# Shaping a minibinder for the UPF0225 protein SAMN05660662_3166

The target is the UPF0225 protein SAMN05660662_3166 from Actinomycetes, or one domain of it: MAPRRCPCGTGLPYDGCCGPLHAGDAPAATAEQLMRSRYSAFVVGDPGYLLATWHPTTRPPDLELDPDVRWLGLDVLRTEGGGLLAAEGTVEFTAHRIAGGQRGEQHEVSRFVREDGAWRYLDAG

The starting design is a 66-residue minibinder: RKFKLTKEDIYTFYAKLRRLLREEGIDKPSKDDMRREFKKTFSHDFEYEEDLEEVLEKVVKIYLKQ

Co-folded model of the target and the binder:
């Protein structure tokens, strides 16, 4: 079921934030928007969206999400490049979670590239 | 233990390793290729060798699905 508020932390309703991207109604316009939409896809359990937005050179052959992970929030800390006119960018973030009863964090500087009008996740920098 | 992995963490390691091996021109990496590059790139991320080996084993399994 789609969440009422977008998990990515913008404060917008899901249907007005990451929902349209997950539905295929629009591509991400910036690296940050793509990163936030991928975080939301982990939260709602959408491996298809994650694979579709993954760069082919780094994409795994399949993706099984961990059902015991509960995502608690996302803090976007900084971006470099990745804007409306850019072909590359990075997004630094911390994603908070509980897994196996233990609270943890994923801190990452993710790299993104835009090819043929589409932003894709490349890897963790 | 203070180190707790998720499946997402494993795919993150896989993505970086796959890029590095492709940049070296290695299309079909052996387990030795994967181990060598993984240790070169990620040794500083693991306090304990057993944790590194556990993650490497899981990353290798993803490669073997191809």
């Amino acid at each position: 079921m789609a969440p009422r508020r977008c998990p990515c932390g913008t404060g917008l309703p899901y249907d007005g934030c990451c929902g349209p991207l997950h539905a295929g109604d629009a591509p991400a316009a910036t690296a940050e928007q793509l990163m936030r939409s991928r975080y939301s896809a982990f939260v709602v359990g959408d491996p298809g969206y994650l694979l579709a937005t993954w760069h082919p050179t780094t994409r795994p052959p399949d993706l099984e999400l961990d059902p015991d992970v509960r995502w608690l929030g996302l803090d976007v800390l900084r971006t470099e490049g990745g804007g409306l006119l850019a072909a590359e960018g990075t997004v630094e973030f911390t994603a908070h979670r509980i897994a196996g009863g233990q609270r943890g964090e994923q801190h990452e500087v993710s790299r993104f590239v835009r090819e043929d009008g589409a932003w894709r996740y490349l890897d963790a920098g | 233990r203070k180190f707790k992995l998720t499946k997402e963490d494993i795919y993150t390691f896989y993505a970086k390793l796959r890029r590095l091996l492709r940049e070296e021109g290695i299309d079909k990496p052996s387990k030795d290729d994967m181990r060598r590059e993984f240790k070169k790139t990620f040794s500083h991320d693991f306090e304990y060798e057993e944790d590194l080996e556990e993650v490497l084993e899981k990353v290798v399994k993803i490669y073997l699905k191809q």

The binder lays its first helix across the target. One side of the site offers the target's nonpolar F42, W54, P60 and L63, while the other presents polar strand residues, including R97, Q106, E108, R111 and D123. The binder's third helix reaches a target loop at P61 and D62.

Every structure and outcome here is a computed view of the interface, not a laboratory measurement.

## 1. E8Q

True or false: does E8Q strengthen binding to the target? True, predicted binding improves, and the change is kept.

On the binder's first helix, E8 rests against the target's F42 and W71. Glutamine keeps both contacts and adds a hydrogen bond to the target's Q106, while the backbone of binder K7 gains one to target D66. A neutral amide probably suits these aromatic neighbours better than a charged carboxylate.

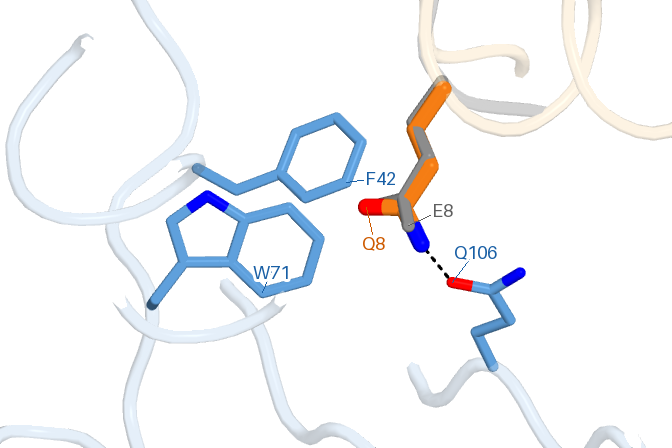
E8Q, with the old side chain in gray, the new one in orange, and the target's F42, W71 and Q106 in blue. These views use one predicted model apiece and draw its polar contacts as dashes; the text follows the consensus of the predictions, so the two can differ.

## 2. D9E/T12V/E37V

Would D9E/T12V/E37V impair recognition of the target? No, recognition is expected to improve, and all three changes carry forward.

The longer binder E9 preserves a salt bridge to the target's R97 and also reaches Q106. Binder T12 only grazes the surface, whereas valine settles against target E108. Position 37, on the second helix, makes no lasting target contact. Binder T6 and Q8 lose touch with target R97 and W71, respectively. Closer packing at 9 and 12 may outweigh those losses, but the contributions cannot be separated.

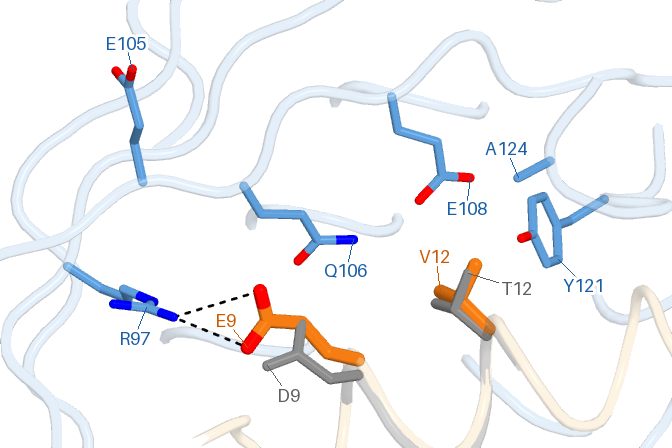
T12V and D9E near the target's R97, Q106, E108 and Y121.

## 3. A15I

What does A15I mean for binding? Predicted binding is greatly reduced, so alanine stays.

Binder A15 sits midway along the first helix, against the target's W54 and D123. With isoleucine, the binder cannot be placed reliably. The likely reason is that a space suited to a methyl group cannot take a larger, branched side chain.

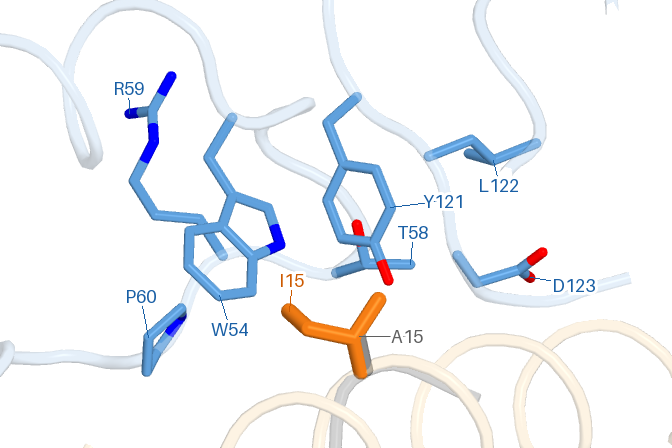
A15I laid onto the earlier design's pose, among the target's W54, Y121 and D123.

## 4. R18T/R19L

Will the target be bound less tightly after R18T/R19L? Yes, far less tightly in the prediction, and the pair is dropped.

Binder R18 hydrogen-bonds to the target's backbone at P56, T57 and R59 and leans on T57 and T58. Binder R19 touches target L122, close to the like-charged R111. The variant has no dependable binding position. It shortens two side chains and removes two charges at once, so the responsible change is unclear.

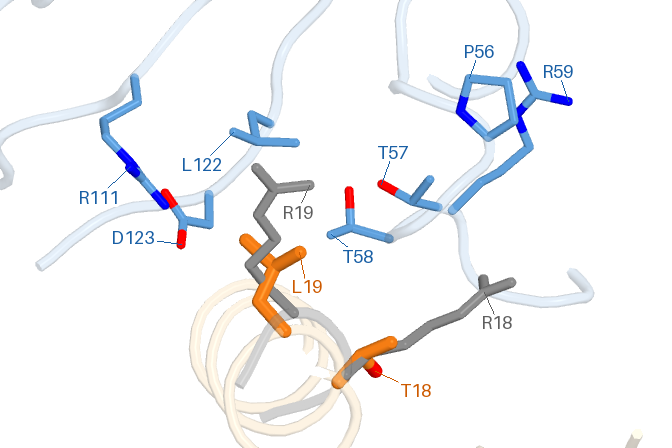
R18T and R19L beside the target's P56 to R59 loop, R111, L122 and D123.

## 5. A15T

Does the A15T variant bind more tightly than the running best? No, it is predicted to bind much less tightly and is set aside.

Threonine is smaller and more polar than isoleucine, yet it too leaves the binder without a convincing placement. Both branch close to the backbone, which suggests that shape is the obstacle where alanine meets the target's W54 and D123.

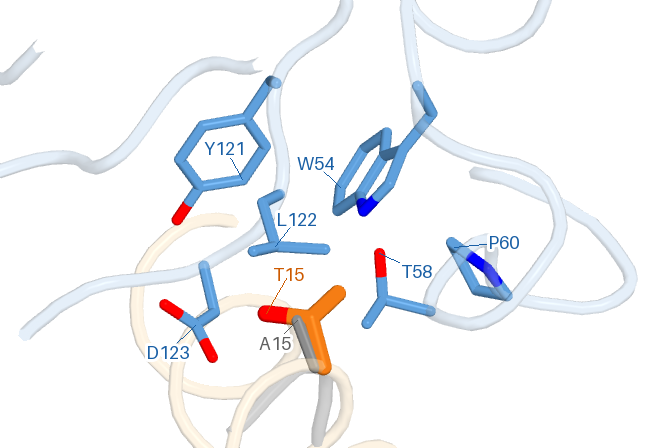
A15T with the target's W54, P60, Y121 and D123.

## 6. R18K/R19Q/R22F

Do the R18K/R19Q/R22F variant and the running best bind about equally? No, the variant's modelled binding is far worse, and the arginines remain.

Binder R18 and R22 both touch target T57, and binder R19 lies against target L122. Lysine retains a positive charge at 18, but glutamine and phenylalanine remove the other two. No reliable complex emerges, so the contacts cannot show which substitution matters.

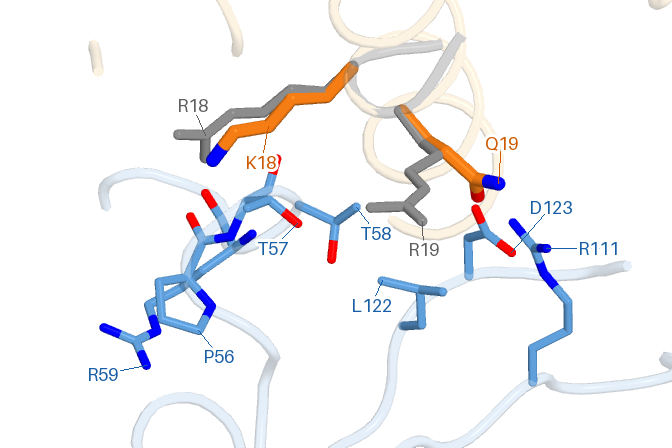
R18K and R19Q laid onto the earlier design's pose, near the target's T57, T58, R111 and L122.

## 7. Q8K/Y11F/D33I

Is it true that Q8K/Y11F/D33I strengthens binding? No, computed binding gets much weaker, and none of the changes is kept.

Lysine puts a charge where binder Q8 meets the target's F42 and Q106. Binder Y11 lies against the target's W54, P60 and L63 and bonds to the backbone of E64; phenylalanine keeps its ring but lacks the hydroxyl. Binder D33, on the second helix, has no regular target partner. The variant's placement is uncertain, and no single change can be blamed.

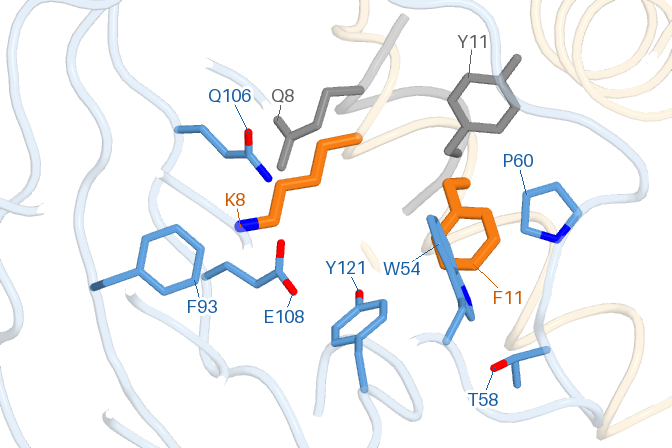
Y11F and Q8K laid onto the earlier design's pose, with the target's W54, P60, Q106 and E108.

## 8. T6D/Q8F

Would recognition suffer with T6D/Q8F? Yes, it is predicted to be impaired, so the running best stands.

In the loop before the first helix, binder D6 trades threonine's contact with target V69 for a salt bridge to R97. Binder F8 touches the target's F42 and W54 but cannot hydrogen-bond to Q106. Binder K7 also loses its hold on target D66, and binder A15 its contact with target D123. The new contacts may come at the cost of how the helix sits.

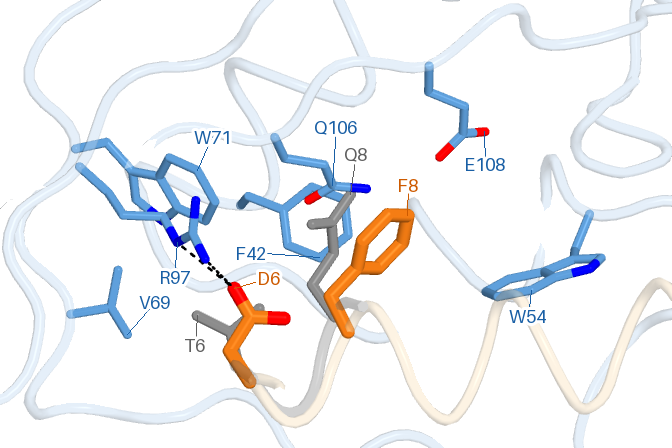
Q8F and T6D among the target's F42, W54, V69, R97 and Q106.

## 9. F13K/K16R

How does F13K/K16R affect binding? Predicted binding is greatly enhanced, and this becomes the running best.

Binder K16 touches the target's D123 and bonds to the backbone of A124 and G125. Arginine instead forms a salt bridge with D123, despite the target's positive R111 nearby. Position 13, also on the first helix, makes no sustained target contact in either form. The salt bridge is a plausible source of the gain, though this step does not isolate it.

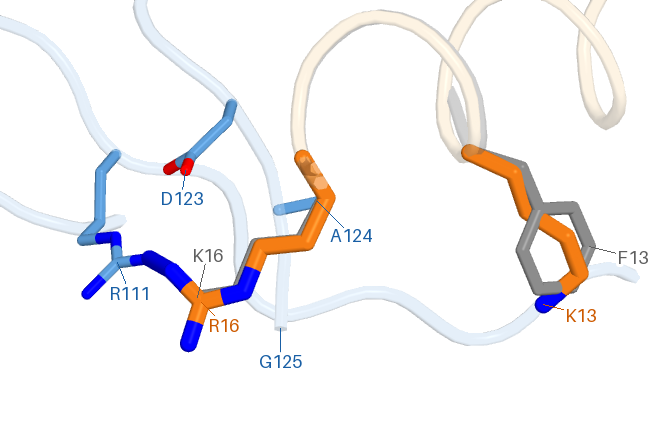
K16R and F13K with the target's R111, D123, A124 and G125.

## 10. Y11W

Will Y11W loosen the hold on the target? Yes, the modelled hold is far looser, and tyrosine is retained.

Tryptophan still meets the target's W54, P60 and L63 and spreads onto E64 and L65. However, the hydrogen bond to the E64 backbone disappears, as does binder K7's packing against that residue. The larger ring may be too bulky here: touching more residues need not mean fitting better.

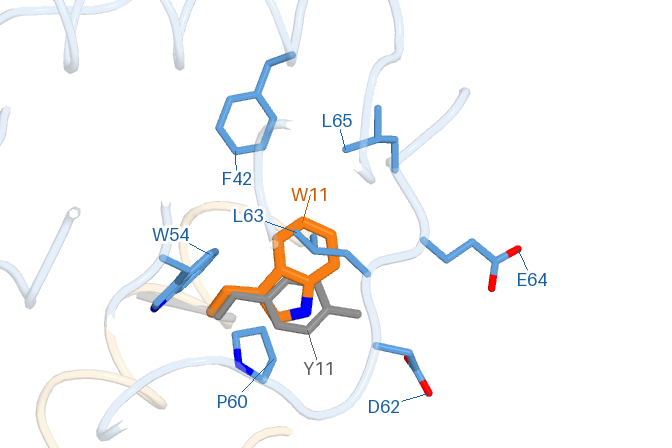
Y11W against the target's W54, P60, L63, E64 and L65.

## 11. R18M

Does the R18M variant bind more tightly than the running best? Yes, it is predicted to, and the change carries forward.

Methionine gives up arginine's hydrogen bonds to the target's loop backbone and keeps only the contact with T58. Elsewhere, binder Q8 gains a hydrogen bond to target E108, and binder I62 leaves target P61. A flexible nonpolar chain may be enough here, perhaps because it costs less to shield from water than a charged one.

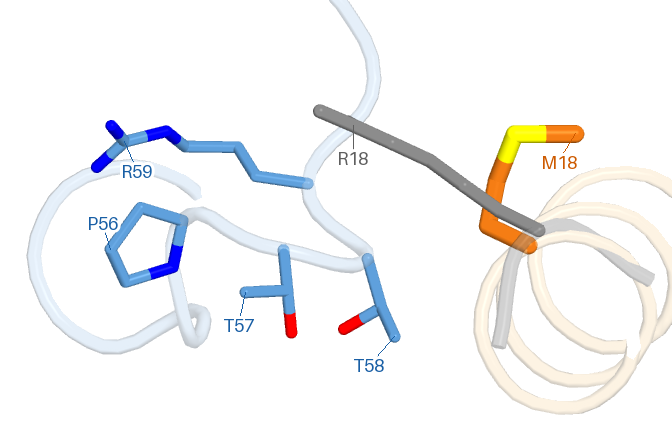
R18M beside the target's P56, T57, T58 and R59.

## 12. Y11N

Is binding about equal for the Y11N variant and the running best? Yes, the predictions are about level, and Y11 stays.

Asparagine retains only the contact with target W54, losing P60, L63 and the bond to E64. Binder Q8 gains a backbone hydrogen bond to target D66 but loses its bond to E108. The contacts do not readily explain this tolerance, but it suggests that tryptophan's trouble is bulk more than a missing hydrogen bond.

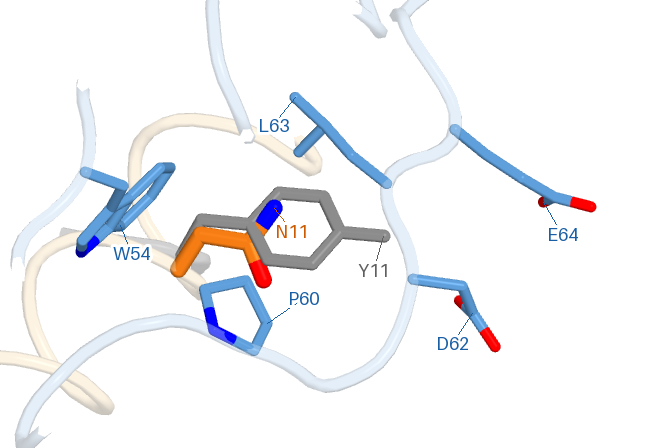
Y11N with the target's W54, P60, L63 and E64.

## 13. Y14K/R22N

True or false: does Y14K/R22N improve binding? False, predicted binding weakens sharply, and both changes are discarded.

Binder Y14 covers target P60, a common pairing of an aromatic ring with proline, and binder R22 touches target T57. The variant finds no trustworthy position. Losing either support along this loop could be responsible.

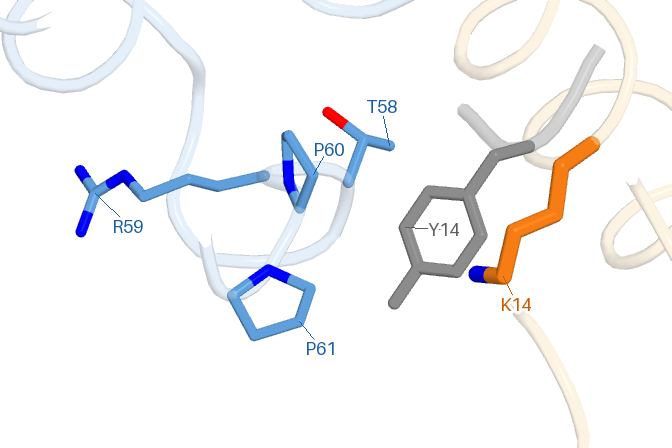
Y14K next to the target's T58, R59, P60 and P61.

## 14. E9V/A15V/R16K

Would E9V/A15V/R16K impair recognition? Yes, severely according to the prediction, so the running best is unchanged.

Binder E9 and R16 form salt bridges to target R97 and D123, respectively, and both are replaced. Valine also brings a branched side chain to position 15, beside target W54. The complex cannot be modelled with confidence, which fits the earlier results at 15, although all three changes may contribute.

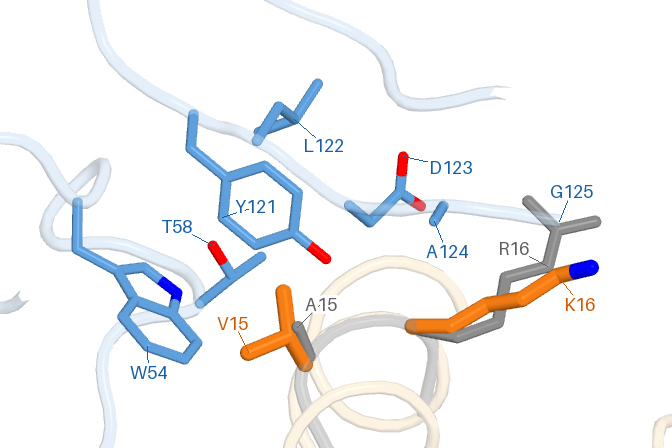
A15V and R16K laid onto the earlier design's pose, near the target's W54, D123, A124 and G125.

## 15. L64K

What is the binding consequence of L64K? Predicted binding is essentially unaltered, and the change is not adopted.

Neither leucine nor lysine at this position on the binder's third helix steadily engages the target, which probably explains why the added charge matters little.

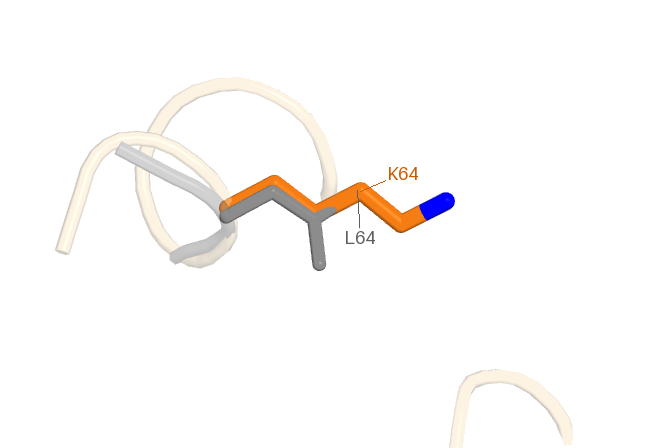
L64K, with no target residue close enough to be drawn.

## 16. R16K

Will the target be bound less tightly after R16K alone? Yes, computed binding is weaker, so arginine stays.

Lysine only brushes the target's D123, A124 and G125. The salt bridge to D123 is gone, along with binder Q8's bond to target E108. Since both side chains are positive, arginine's reach and broad guanidinium group probably matter, which supports a role for K16R in step 9.

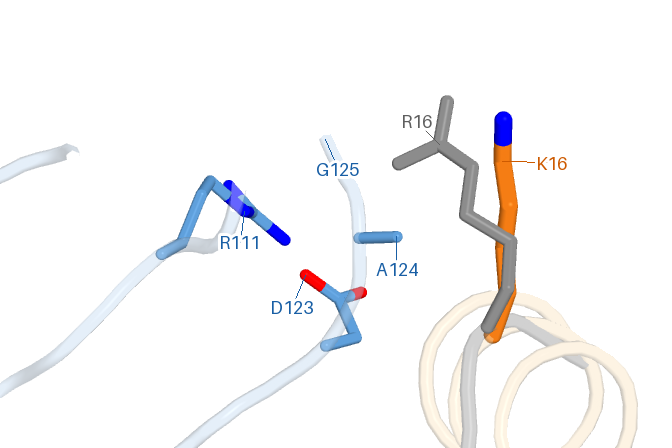
R16K near the target's R111, D123, A124 and G125.

## 17. Y14F

Does the Y14F variant bind more tightly than the running best? No, it is expected to bind about as tightly, and tyrosine remains.

Both rings lie against the target's P60, so the hydroxyl appears to add little.

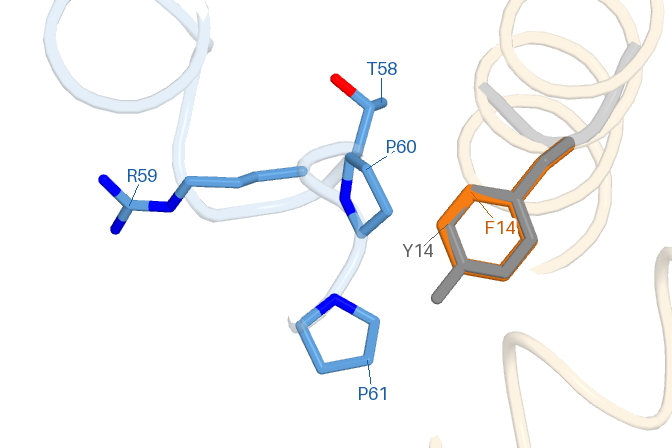
Y14F beside the target's T58, R59, P60 and P61.

## 18. R16K/L52E

Do the R16K/L52E variant and the running best bind about equally? No, the variant is predicted to bind worse and is not kept.

Lysine again loses the salt bridge to target D123, and binder Q8 its bond to target E108. Position 52, on the third helix, has no stable target contact before or after. The result resembles R16K alone, with no sign that L52E compensates.

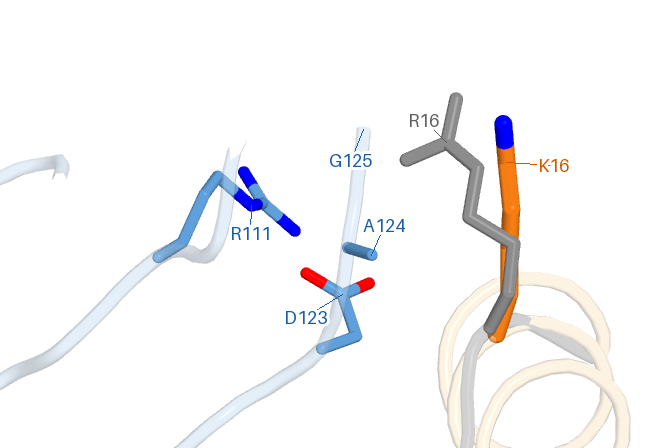
R16K with the target's R111, D123, A124 and G125.

## What this target wants from a binder

The overall best is the design from step 11, which carries E8Q/D9E/T12V/F13K/K16R/R18M/E37V and is predicted to bind far better than the start.

Its sequence is: RKFKLTKQEIYVKYARLMRLLREEGIDKPSKDDMRRVFKKTFSHDFEYEEDLEEVLEKVVKIYLKQ

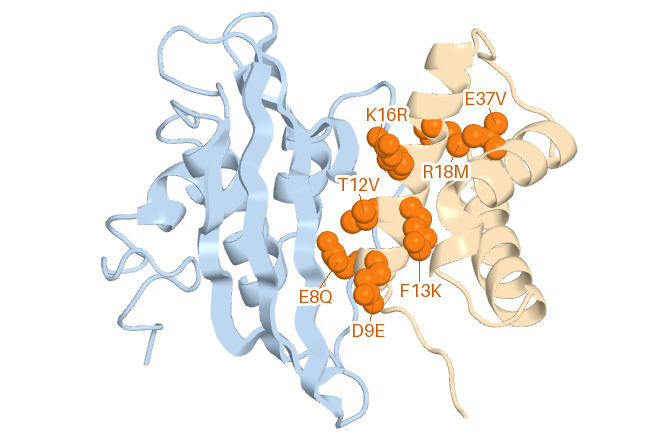
The final complex, with the target in pale blue, the binder in pale orange, and side chains that differ from the start as orange spheres.

The binder's first helix carries most of the interface. On the evidence of single changes, the predictions favor glutamine at 8 for hydrogen bonds to the target's Q106 and E108, alanine at 15 against W54 and D123, arginine at 16 for the D123 salt bridge, and methionine at 18 against T58. Either tyrosine or phenylalanine serves at 14, over target P60, and position 11 accepts tyrosine or the smaller asparagine.

With less certainty, because they change only in groups, the predictions favor binder E9 near target R97, binder V12 against target E108, and arginines at 19 and 22.

They disfavor branched side chains at 15, tryptophan at 11 and lysine at 16. Combinations that put lysine or phenylalanine at 8, or lysine at 14, also fare poorly.